# Reshaping a minibinder against an abalone metalloproteinase inhibitor

Our starting design was a helical minibinder of 65 residues, which sat with its second helix laid across the target, a tissue inhibitor of metalloproteinase from Haliotis. Nothing here was measured: every structure and every effect on binding is a prediction.

The target: MEFSPAVLFVMAMLSVVMETEGCMCEFLSLREYFCQADFAVKAIPSNWTTDNDLEAAKSTFTLNILHSYKMPSFLANETEITVSSWESDGLCGINPGRPSYGQQHQRTHRPIFITGEVREDGTLWTQLCSHIALSWRWIPKPQRRTIKKFPNLTC

The starting binder: MTEEEKKLLEKIRELPIPLKEMTPAEIAQLLGVIFADDDSKQAVEKAAKIRLKELGKENFEGIFQ

Modelled complex:
Amino acid sequence: MEFSPAVLFVMAMLSVVMETEGCMCEFLSLREYFCQADFAVKAIPSNWTTDNDLEAAKSTFTLNILHSYKMPSFLANETEITVSSWESDGLCGINPGRPSYGQQHQRTHRPIFITGEVREDGTLWTQLCSHIALSWRWIPKPQRRTIKKFPNLTC
Amino acid sequence: MTEEEKKLLEKIRELPIPLKEMTPAEIAQLLGVIFADDDSKQAVEKAAKIRLKELGKENFEGIFQ
């Protein structure tokens, strides 16, 4: 049994798409992430969900704030904030606490350093290229000390 | 590779951080956090791309130019 040229082309294109999808970003420093941010926190992510509106392609998660390095004044007393992002890495999404498909990795309940922005409608957003989310434990001690000094940083 | 890039790659290889367990995006952001304030971003990017290839992660290199 032979596949037509069109079928072979489609199969090849699907394979290429699966291998090359990704977010294209410039390399940023820790200071650049902080200075671009409207909020920068050490927090524990939880309650990751996707938007059921199929056209949105967005996800939402909760950040339980352990320490705030930068926060807009209207959020200054919040211990918990809700943040949205694109639902996939290929769309430049940041999705802390998303269950791994087919694997039950326990990345929830661990602190992260995360930055994001306030949209014009007052909602909170994060995504790759301009913002960062890293497990706190992976950040070496010198960089963790730098983050702790960020409230005094002049951007 | 320049001498700066070779030195950076050696430092990246020696990091006591489990890069194999991380996504390419997490690796790129971590290496930027560690190195990009003090070193050339271009040199950090080149060394990071080589390390990602060594870890078998070059097929998802959409994180940086």

Let's walk along that helix. The binder's Glu26 made a salt bridge to target Arg107, and its Gln29 hydrogen-bonded to the backbone of target His131. Its Leu30, Val33 and Ile34 covered a largely nonpolar surface that included target Leu134, Trp138 and Pro140. Beyond the helix, binder Lys41 paired with target Glu32, while binder Val44 and Phe64 leaned on target Phe27. This was our first running best.

## 1. p.Leu30Tyr and p.Gly62Ser

Computed against the running best, p.Leu30Tyr with p.Gly62Ser came out negative for binding. The tyrosine still lay on target Leu134 and Trp138, as the leucine had. In helix 4, Gly62 had grazed target Cys23, Met24 and Cys25, whereas serine grazed only Met24. The binder shifted, bringing its Lys41 onto target Phe27. Perhaps the larger ring needed room, but either replacement could have caused the move.

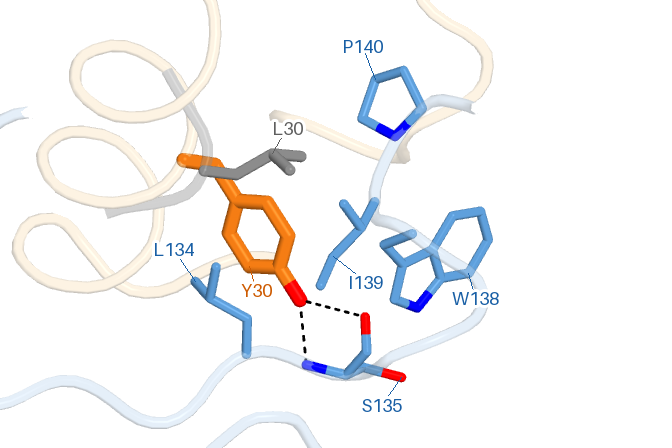
Here is p.Leu30Tyr, with the old side chain gray, the new one orange, and target residues including Leu134 and Trp138 blue. Here and below, any dashes link polar atoms that lie close in one sampled model; the text counts only contacts that most of the models share.

## 2. p.Pro16Glu, p.Leu30Tyr and p.Ile34Asn

With p.Pro16Glu, p.Leu30Tyr and p.Ile34Asn, predicted affinity seemed far lower than that of the running best. No reliable placement emerged, so we have only the old contacts to reason from. The binder's loop residue Pro16 had no steady partner, but its Ile34 had rested on target Pro140. A polar asparagine plausibly suited that nonpolar ring poorly, especially with a bulkier residue at 30, one turn away.

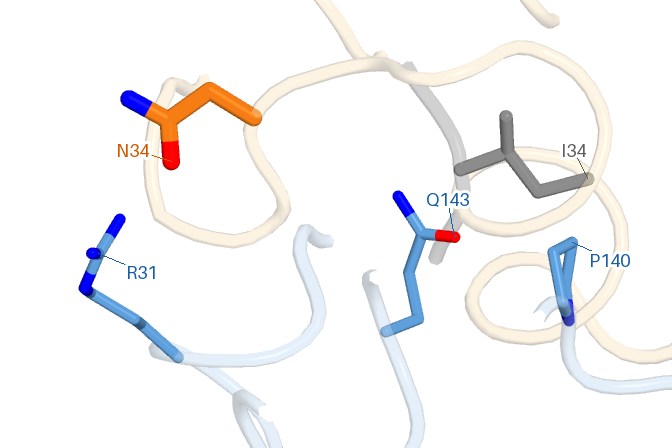
The variant is laid onto the earlier pose to show p.Ile34Asn with target Arg31, Pro140 and Gln143.

## 3. p.Gly32Val, p.Val33Phe and p.Lys41Phe

Next to the running best, the design carrying p.Gly32Val, p.Val33Phe and p.Lys41Phe was predicted to bind far worse, and its position was uncertain. Binder Gly32 had only skimmed target residues 27 to 30, while Val33 had nestled among target Leu30, Leu134 and Gln143, where a phenyl ring may not have fitted. In helix 3, phenylalanine could not supply the charge that Lys41 had offered target Glu32.

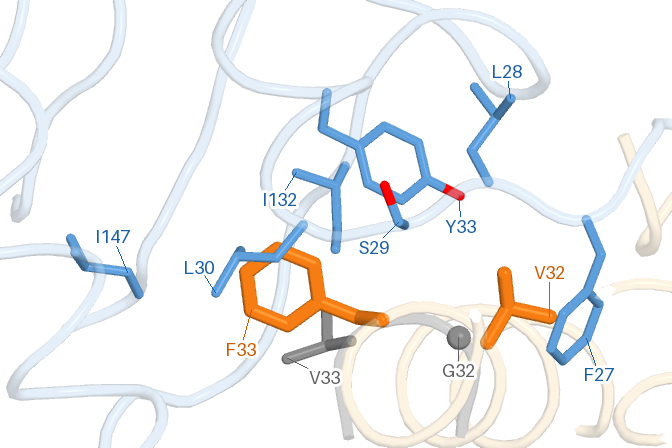
Overlaid on the earlier pose, p.Val33Phe and p.Gly32Val appear with target Phe27, Leu30, Tyr33 and Ile132.

## 4. p.Gln29Tyr and p.Leu30Ala

As modelled, the p.Gln29Tyr and p.Leu30Ala variant engaged the target far less strongly than the running best did. It found no convincing seat. Tyrosine removed the amide of binder Gln29, the residue that had bonded to target His131 and touched Ile132. Alanine removed most of the side chain covering target Leu134 and Trp138. Either loss could have mattered.

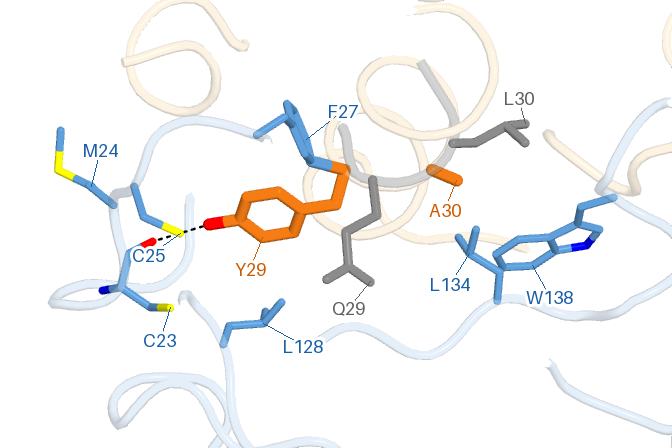
This view shows p.Gln29Tyr and p.Leu30Ala with target Phe27, Leu128, Leu134 and Trp138.

## 5. p.Glu21Tyr, p.Glu26Tyr and p.Lys41Glu

The change was p.Glu21Tyr, p.Glu26Tyr and p.Lys41Glu; the predicted effect was a far looser hold than the running best's. The new contacts could not be assigned. Previously, target Arg107 had met both the backbone of binder Glu21 and the charge of Glu26. The replacement at 26 removed that charge, and the one at 41 put an acid where a base had faced target Glu32, probably turning attraction into repulsion.

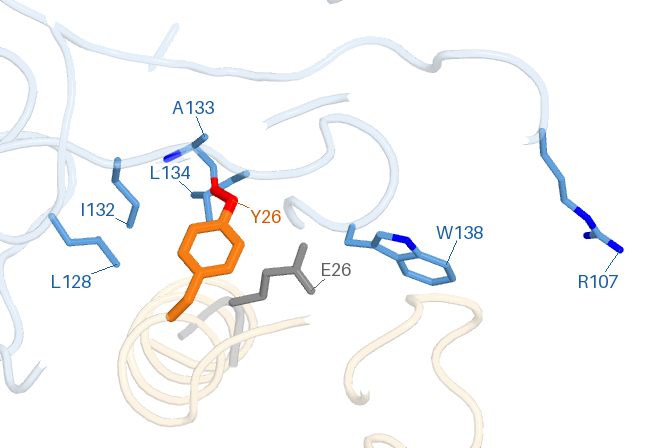
Target Arg107, Leu134 and Trp138 are drawn around p.Glu26Tyr.

## 6. p.Ala28Val, p.Gly32Phe and p.Ile34Val

Versus the running best, the p.Ala28Val, p.Gly32Phe and p.Ile34Val variant was predicted to be by far the stronger binder. Ala28 and Gly32 had hardly reached the target. Now Val28 pressed on target Phe27, and Phe32 covered both Phe27 and Leu28. Val34 kept the contact with target Pro140 and added packing and a backbone hydrogen bond with Gln143.

Elsewhere, binder Gln29 and Ile63 gathered around target Phe27 as Val44 left it, and binder Gln65 met target Met24. Enclosing that aromatic ring is an appealing explanation, though we cannot divide the credit. All three replacements were carried forward.

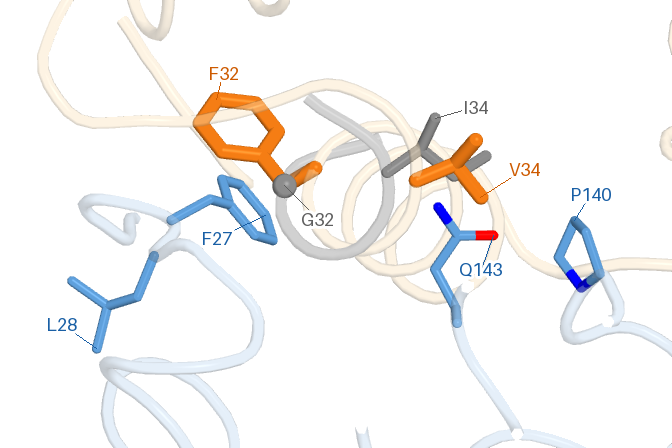
Here p.Gly32Phe and p.Ile34Val appear with target Phe27, Leu28, Pro140 and Gln143.

## 7. p.Ala25Phe, p.Val33Tyr and p.Val34Leu

For p.Ala25Phe, p.Val33Tyr and p.Val34Leu, the computed comparison with the new running best was strongly negative for binding. No dependable pose resulted. Each replacement enlarged a helix 2 residue already in contact: Ala25 with target Leu128, Val33 with the patch around target Leu134, and Val34 with target Pro140 and Gln143. Crowding is a reasonable guess, consistent with the earlier aromatic at 33.

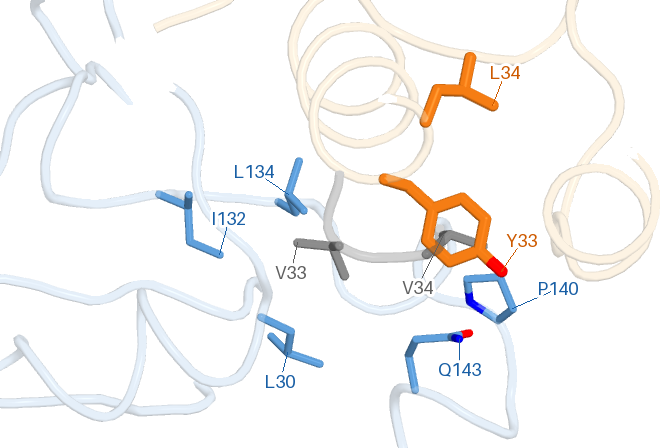
Superposed on the earlier pose, p.Val33Tyr and p.Val34Leu are shown with target Leu30, Leu134, Pro140 and Gln143.

## 8. p.Glu21Gly and p.Ile63Leu

The p.Glu21Gly and p.Ile63Leu variant's predicted affinity appeared higher than the running best's. Glycine gave up the loop's hydrogen bond to target Arg107. In helix 4, Leu63 kept isoleucine's contact with target Phe27 and its backbone-to-backbone hydrogen bond with Cys25, but not the one with Cys23. These contacts do not explain the gain. Both replacements joined the running best.

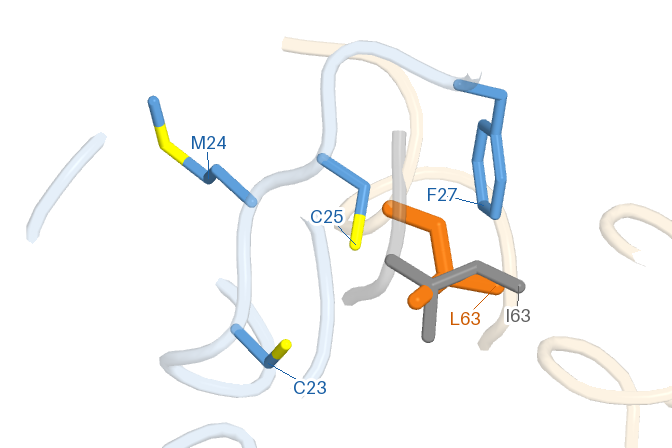
Target Cys23, Met24, Cys25 and Phe27 accompany p.Ile63Leu.

## 9. p.Gln29Met, p.Gly62Arg and p.Phe64Leu

Beside the running best, the design with p.Gln29Met, p.Gly62Arg and p.Phe64Leu was expected to bind far worse. It could not be placed with confidence. Methionine lacked glutamine's amide for bonding to target His131, arginine added bulk and charge where glycine had brushed target Thr20, Cys23 and Met24, and leucine removed an aromatic partner of target Phe27. Any of these may have contributed.

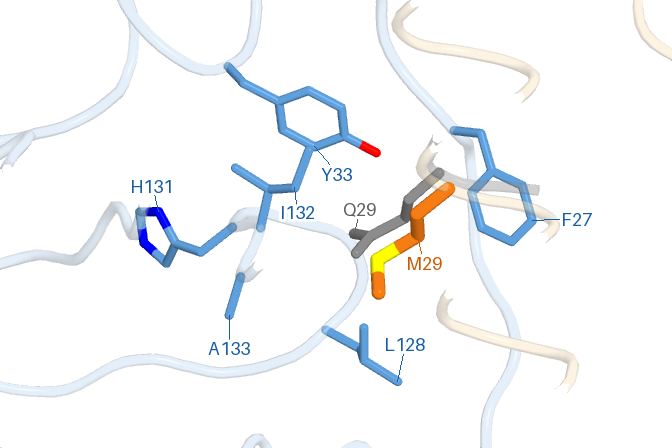
On the earlier design's pose, p.Gln29Met is drawn with target Phe27, His131 and Ile132.

## 10. p.Phe32Ser and p.Leu63Ile

In the prediction, the p.Phe32Ser and p.Leu63Ile variant engaged the target much less strongly than the running best did. Ser32 still touched target Phe27 but lost Leu28. Ile63 lost target Cys25 and Phe27, merely grazing Cys23. Binder Val44 and Glu45 moved onto Phe27, while contacts with target Leu128 and Trp138 fell away.

Remember that isoleucine at 63 had sat well in design 6, alongside Phe32. That points toward the missing ring as the likelier cause.

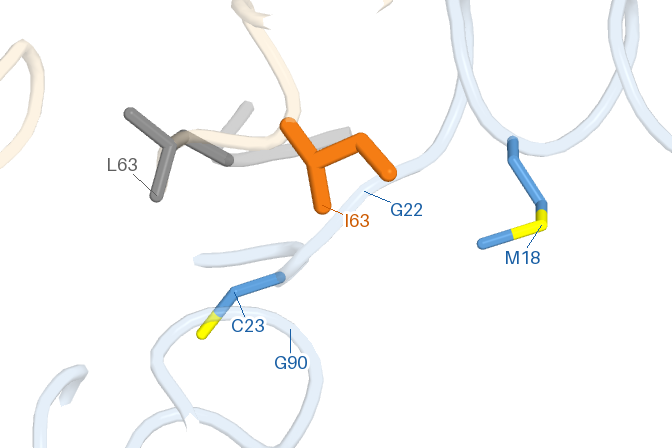
With the old binder laid onto the new pose, p.Leu63Ile appears with target Met18, Gly22 and Cys23.

## 11. p.Gln29His, p.Leu30Lys and p.Phe60Val

Here the change was p.Gln29His, p.Leu30Lys and p.Phe60Val, and the modelled hold was much looser than the running best's. No trustworthy arrangement emerged. Lysine brought a charge to the position facing target Leu134 and Trp138, probably a costly one to bury, and histidine may not have reproduced glutamine's bond to target His131. Phe60, in helix 4, had no steady target contact, so any effect there was presumably indirect.

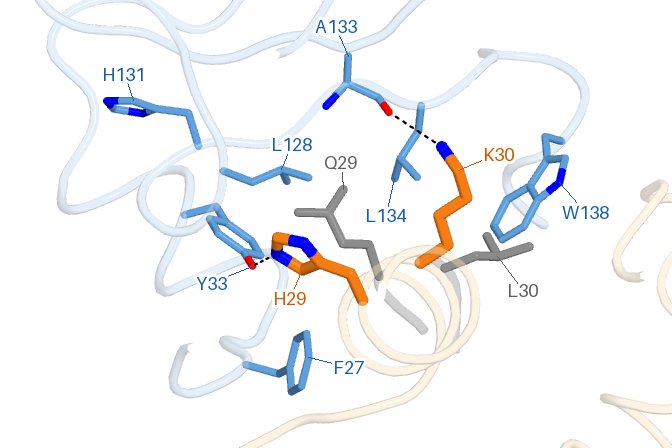
This close-up shows p.Gln29His and p.Leu30Lys with target His131, Leu134 and Trp138.

## 12. p.Phe32Gly, p.Val34Leu and p.Leu63Ile

Against the running best, the p.Phe32Gly, p.Val34Leu and p.Leu63Ile variant was computed to be much the weaker binder. Glycine scarcely reached target Phe27 and Leu28, and Ile63 only brushed target Met24. Leu34 retained target Pro140 and the backbone bond to Gln143, though not the packing against Gln143. The binder shifted, with its Val44 and Glu45 again settling on target Phe27. This resemblance to design 10 suggests that Phe32 helped hold the whole arrangement in place.

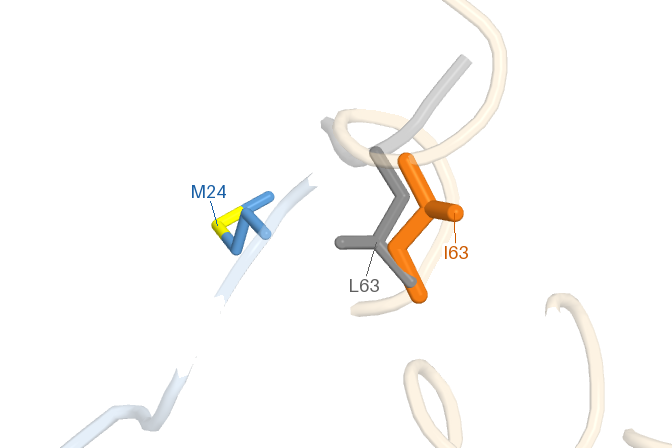
Target Met24 is shown with p.Leu63Ile, the old binder superposed on the new pose.

## 13. p.Glu26Ser and p.Phe64Asp

Computed against the running best, p.Glu26Ser with p.Phe64Asp was negative for binding. Glu26 had rested on target Trp138, whereas serine only skimmed Leu134. Phe64 had met target Phe27, whereas aspartate, an unlikely match for that ring, found no steady partner. The binder moved, its Ala36 and Asp37 gaining contacts around target Ser29 as others with Leu128, Leu134 and Trp138 were lost. Apparently the new contacts did not repay the lost packing.

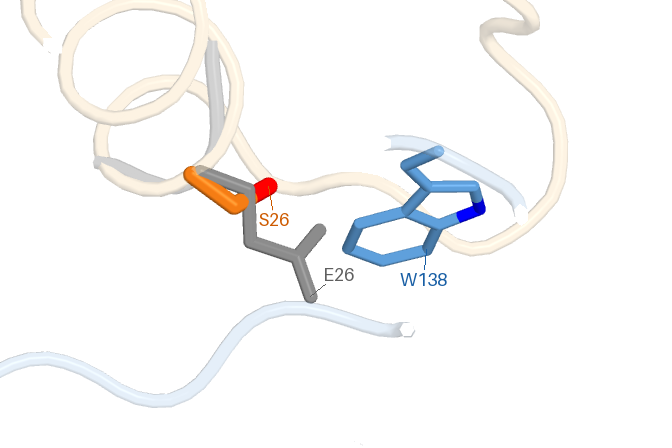
Here p.Glu26Ser appears with target Trp138, the old binder laid onto the new pose.

## 14. p.Glu26Leu and p.Gly62His

With p.Glu26Leu and p.Gly62His, predicted affinity seemed about the same as the running best's. Leu26 left target Trp138 and only grazed Ala133 and Leu134, and binder Ile17, Ala25 and Leu30 also lost contacts. Meanwhile His62 settled against target Glu21 and Gly22, where glycine had offered little. Gains and losses may have cancelled. Neither replacement was kept.

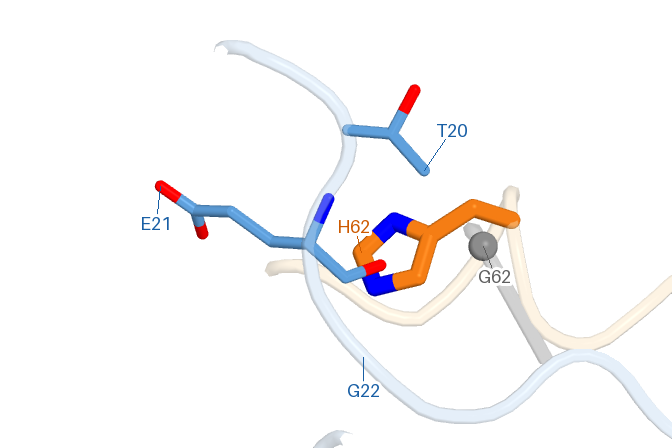
Target Thr20, Glu21 and Gly22 are drawn beside p.Gly62His.

## 15. p.Glu26Asn, p.Gln29Thr and p.Phe32Leu

Next to the running best, the p.Glu26Asn, p.Gln29Thr and p.Phe32Leu variant was predicted to bind far worse, with its placement unresolved. Each replacement shortened an interface side chain on helix 2. Asparagine may have fallen short of target Trp138, and threonine of target His131, while leucine offered target Phe27 and Leu28 no aromatic face. We cannot separate these possibilities.

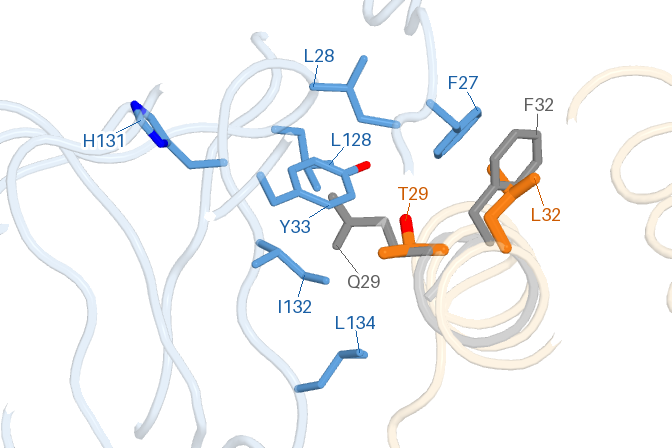
Laid onto the earlier pose, p.Gln29Thr and p.Phe32Leu appear with target Phe27, Leu28 and His131.

## 16. p.Glu5Asp, p.Lys6Arg and p.Asn59Asp

As modelled, the p.Glu5Asp, p.Lys6Arg and p.Asn59Asp variant engaged the target about as strongly as the running best did. Binder positions 5 and 6 lay in helix 1, and 59 in a loop. None held a steady target contact before or after, which probably explains the result, although binder Ala25 did slip off target Leu128. The running best stayed unchanged.

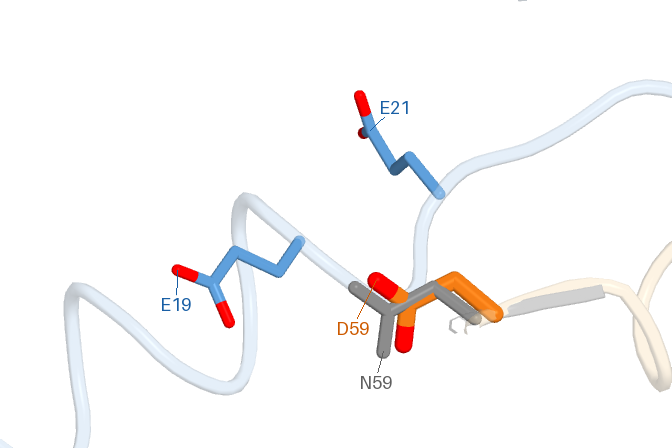
This view shows p.Asn59Asp with target Glu19 and Glu21.

## 17. p.Val28Asp, p.Lys41Leu and p.Phe64Trp

The change was p.Val28Asp, p.Lys41Leu and p.Phe64Trp; the expected hold was far looser than the running best's. No clear binding mode appeared. Binder Val28 and Phe64 had both touched target Phe27, so a charge at one and extra bulk at the other may have disturbed that cluster. Leucine also could not make the salt bridge to target Glu32.

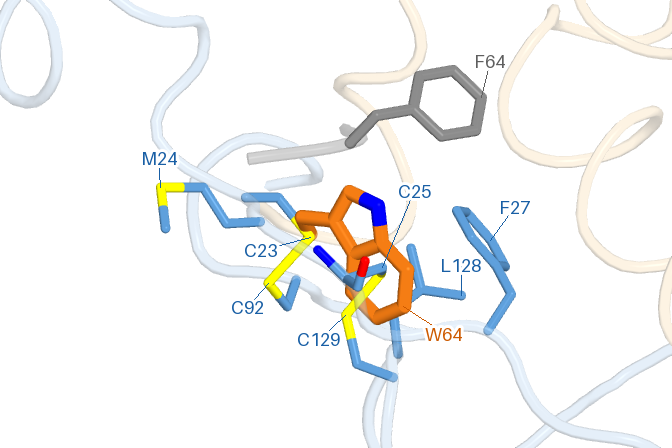
Overlaid on the earlier pose, p.Phe64Trp is shown with target Met24, Cys25, Phe27 and Leu128.

## What this target wants from a binder

The overall best was design 8, predicted to bind far better than the start. It carried p.Glu21Gly, p.Ala28Val, p.Gly32Phe, p.Ile34Val and p.Ile63Leu.

Its sequence: MTEEEKKLLEKIRELPIPLKGMTPAEIVQLLFVVFADDDSKQAVEKAAKIRLKELGKENFEGLFQ

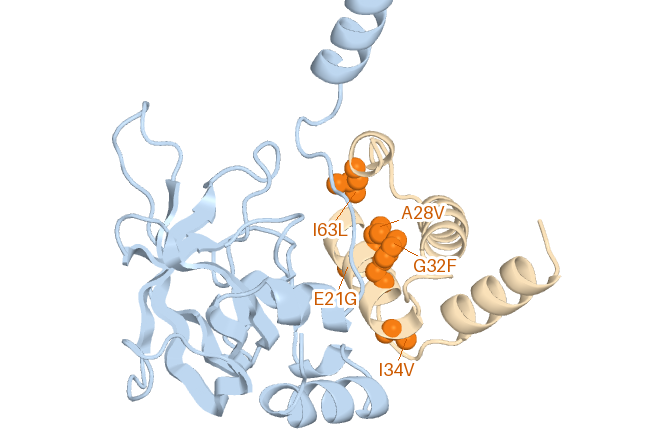
The whole final complex shows the target in pale blue, the binder in pale orange, and side chains that differ from the start as orange spheres.

So what should we take home, given that replacements always came in groups? Above all, the predictions favored a nonpolar enclosure for target Phe27: valine at binder position 28, phenylalanine at 32 and 64, and leucine at 63, whose backbone also paired with target Cys25.

Along helix 2, they favored glutamine at 29 to reach the backbone of target His131, leucine at 30 against target Leu134 and Trp138, and compact valines at 33 and 34 for the surface running from target Leu30 to Pro140 and Gln143. They also favored keeping a positive charge at binder position 41, opposite target Glu32.

They disfavored designs with aromatic bulk at binder positions 30 or 33, charges at 28, 30 or 64, a smaller side chain at 32, or any replacement tried for Gln29 or Lys41. The pattern they favored was to fill the open space around target Phe27 while preserving the polar anchors and the close fit elsewhere.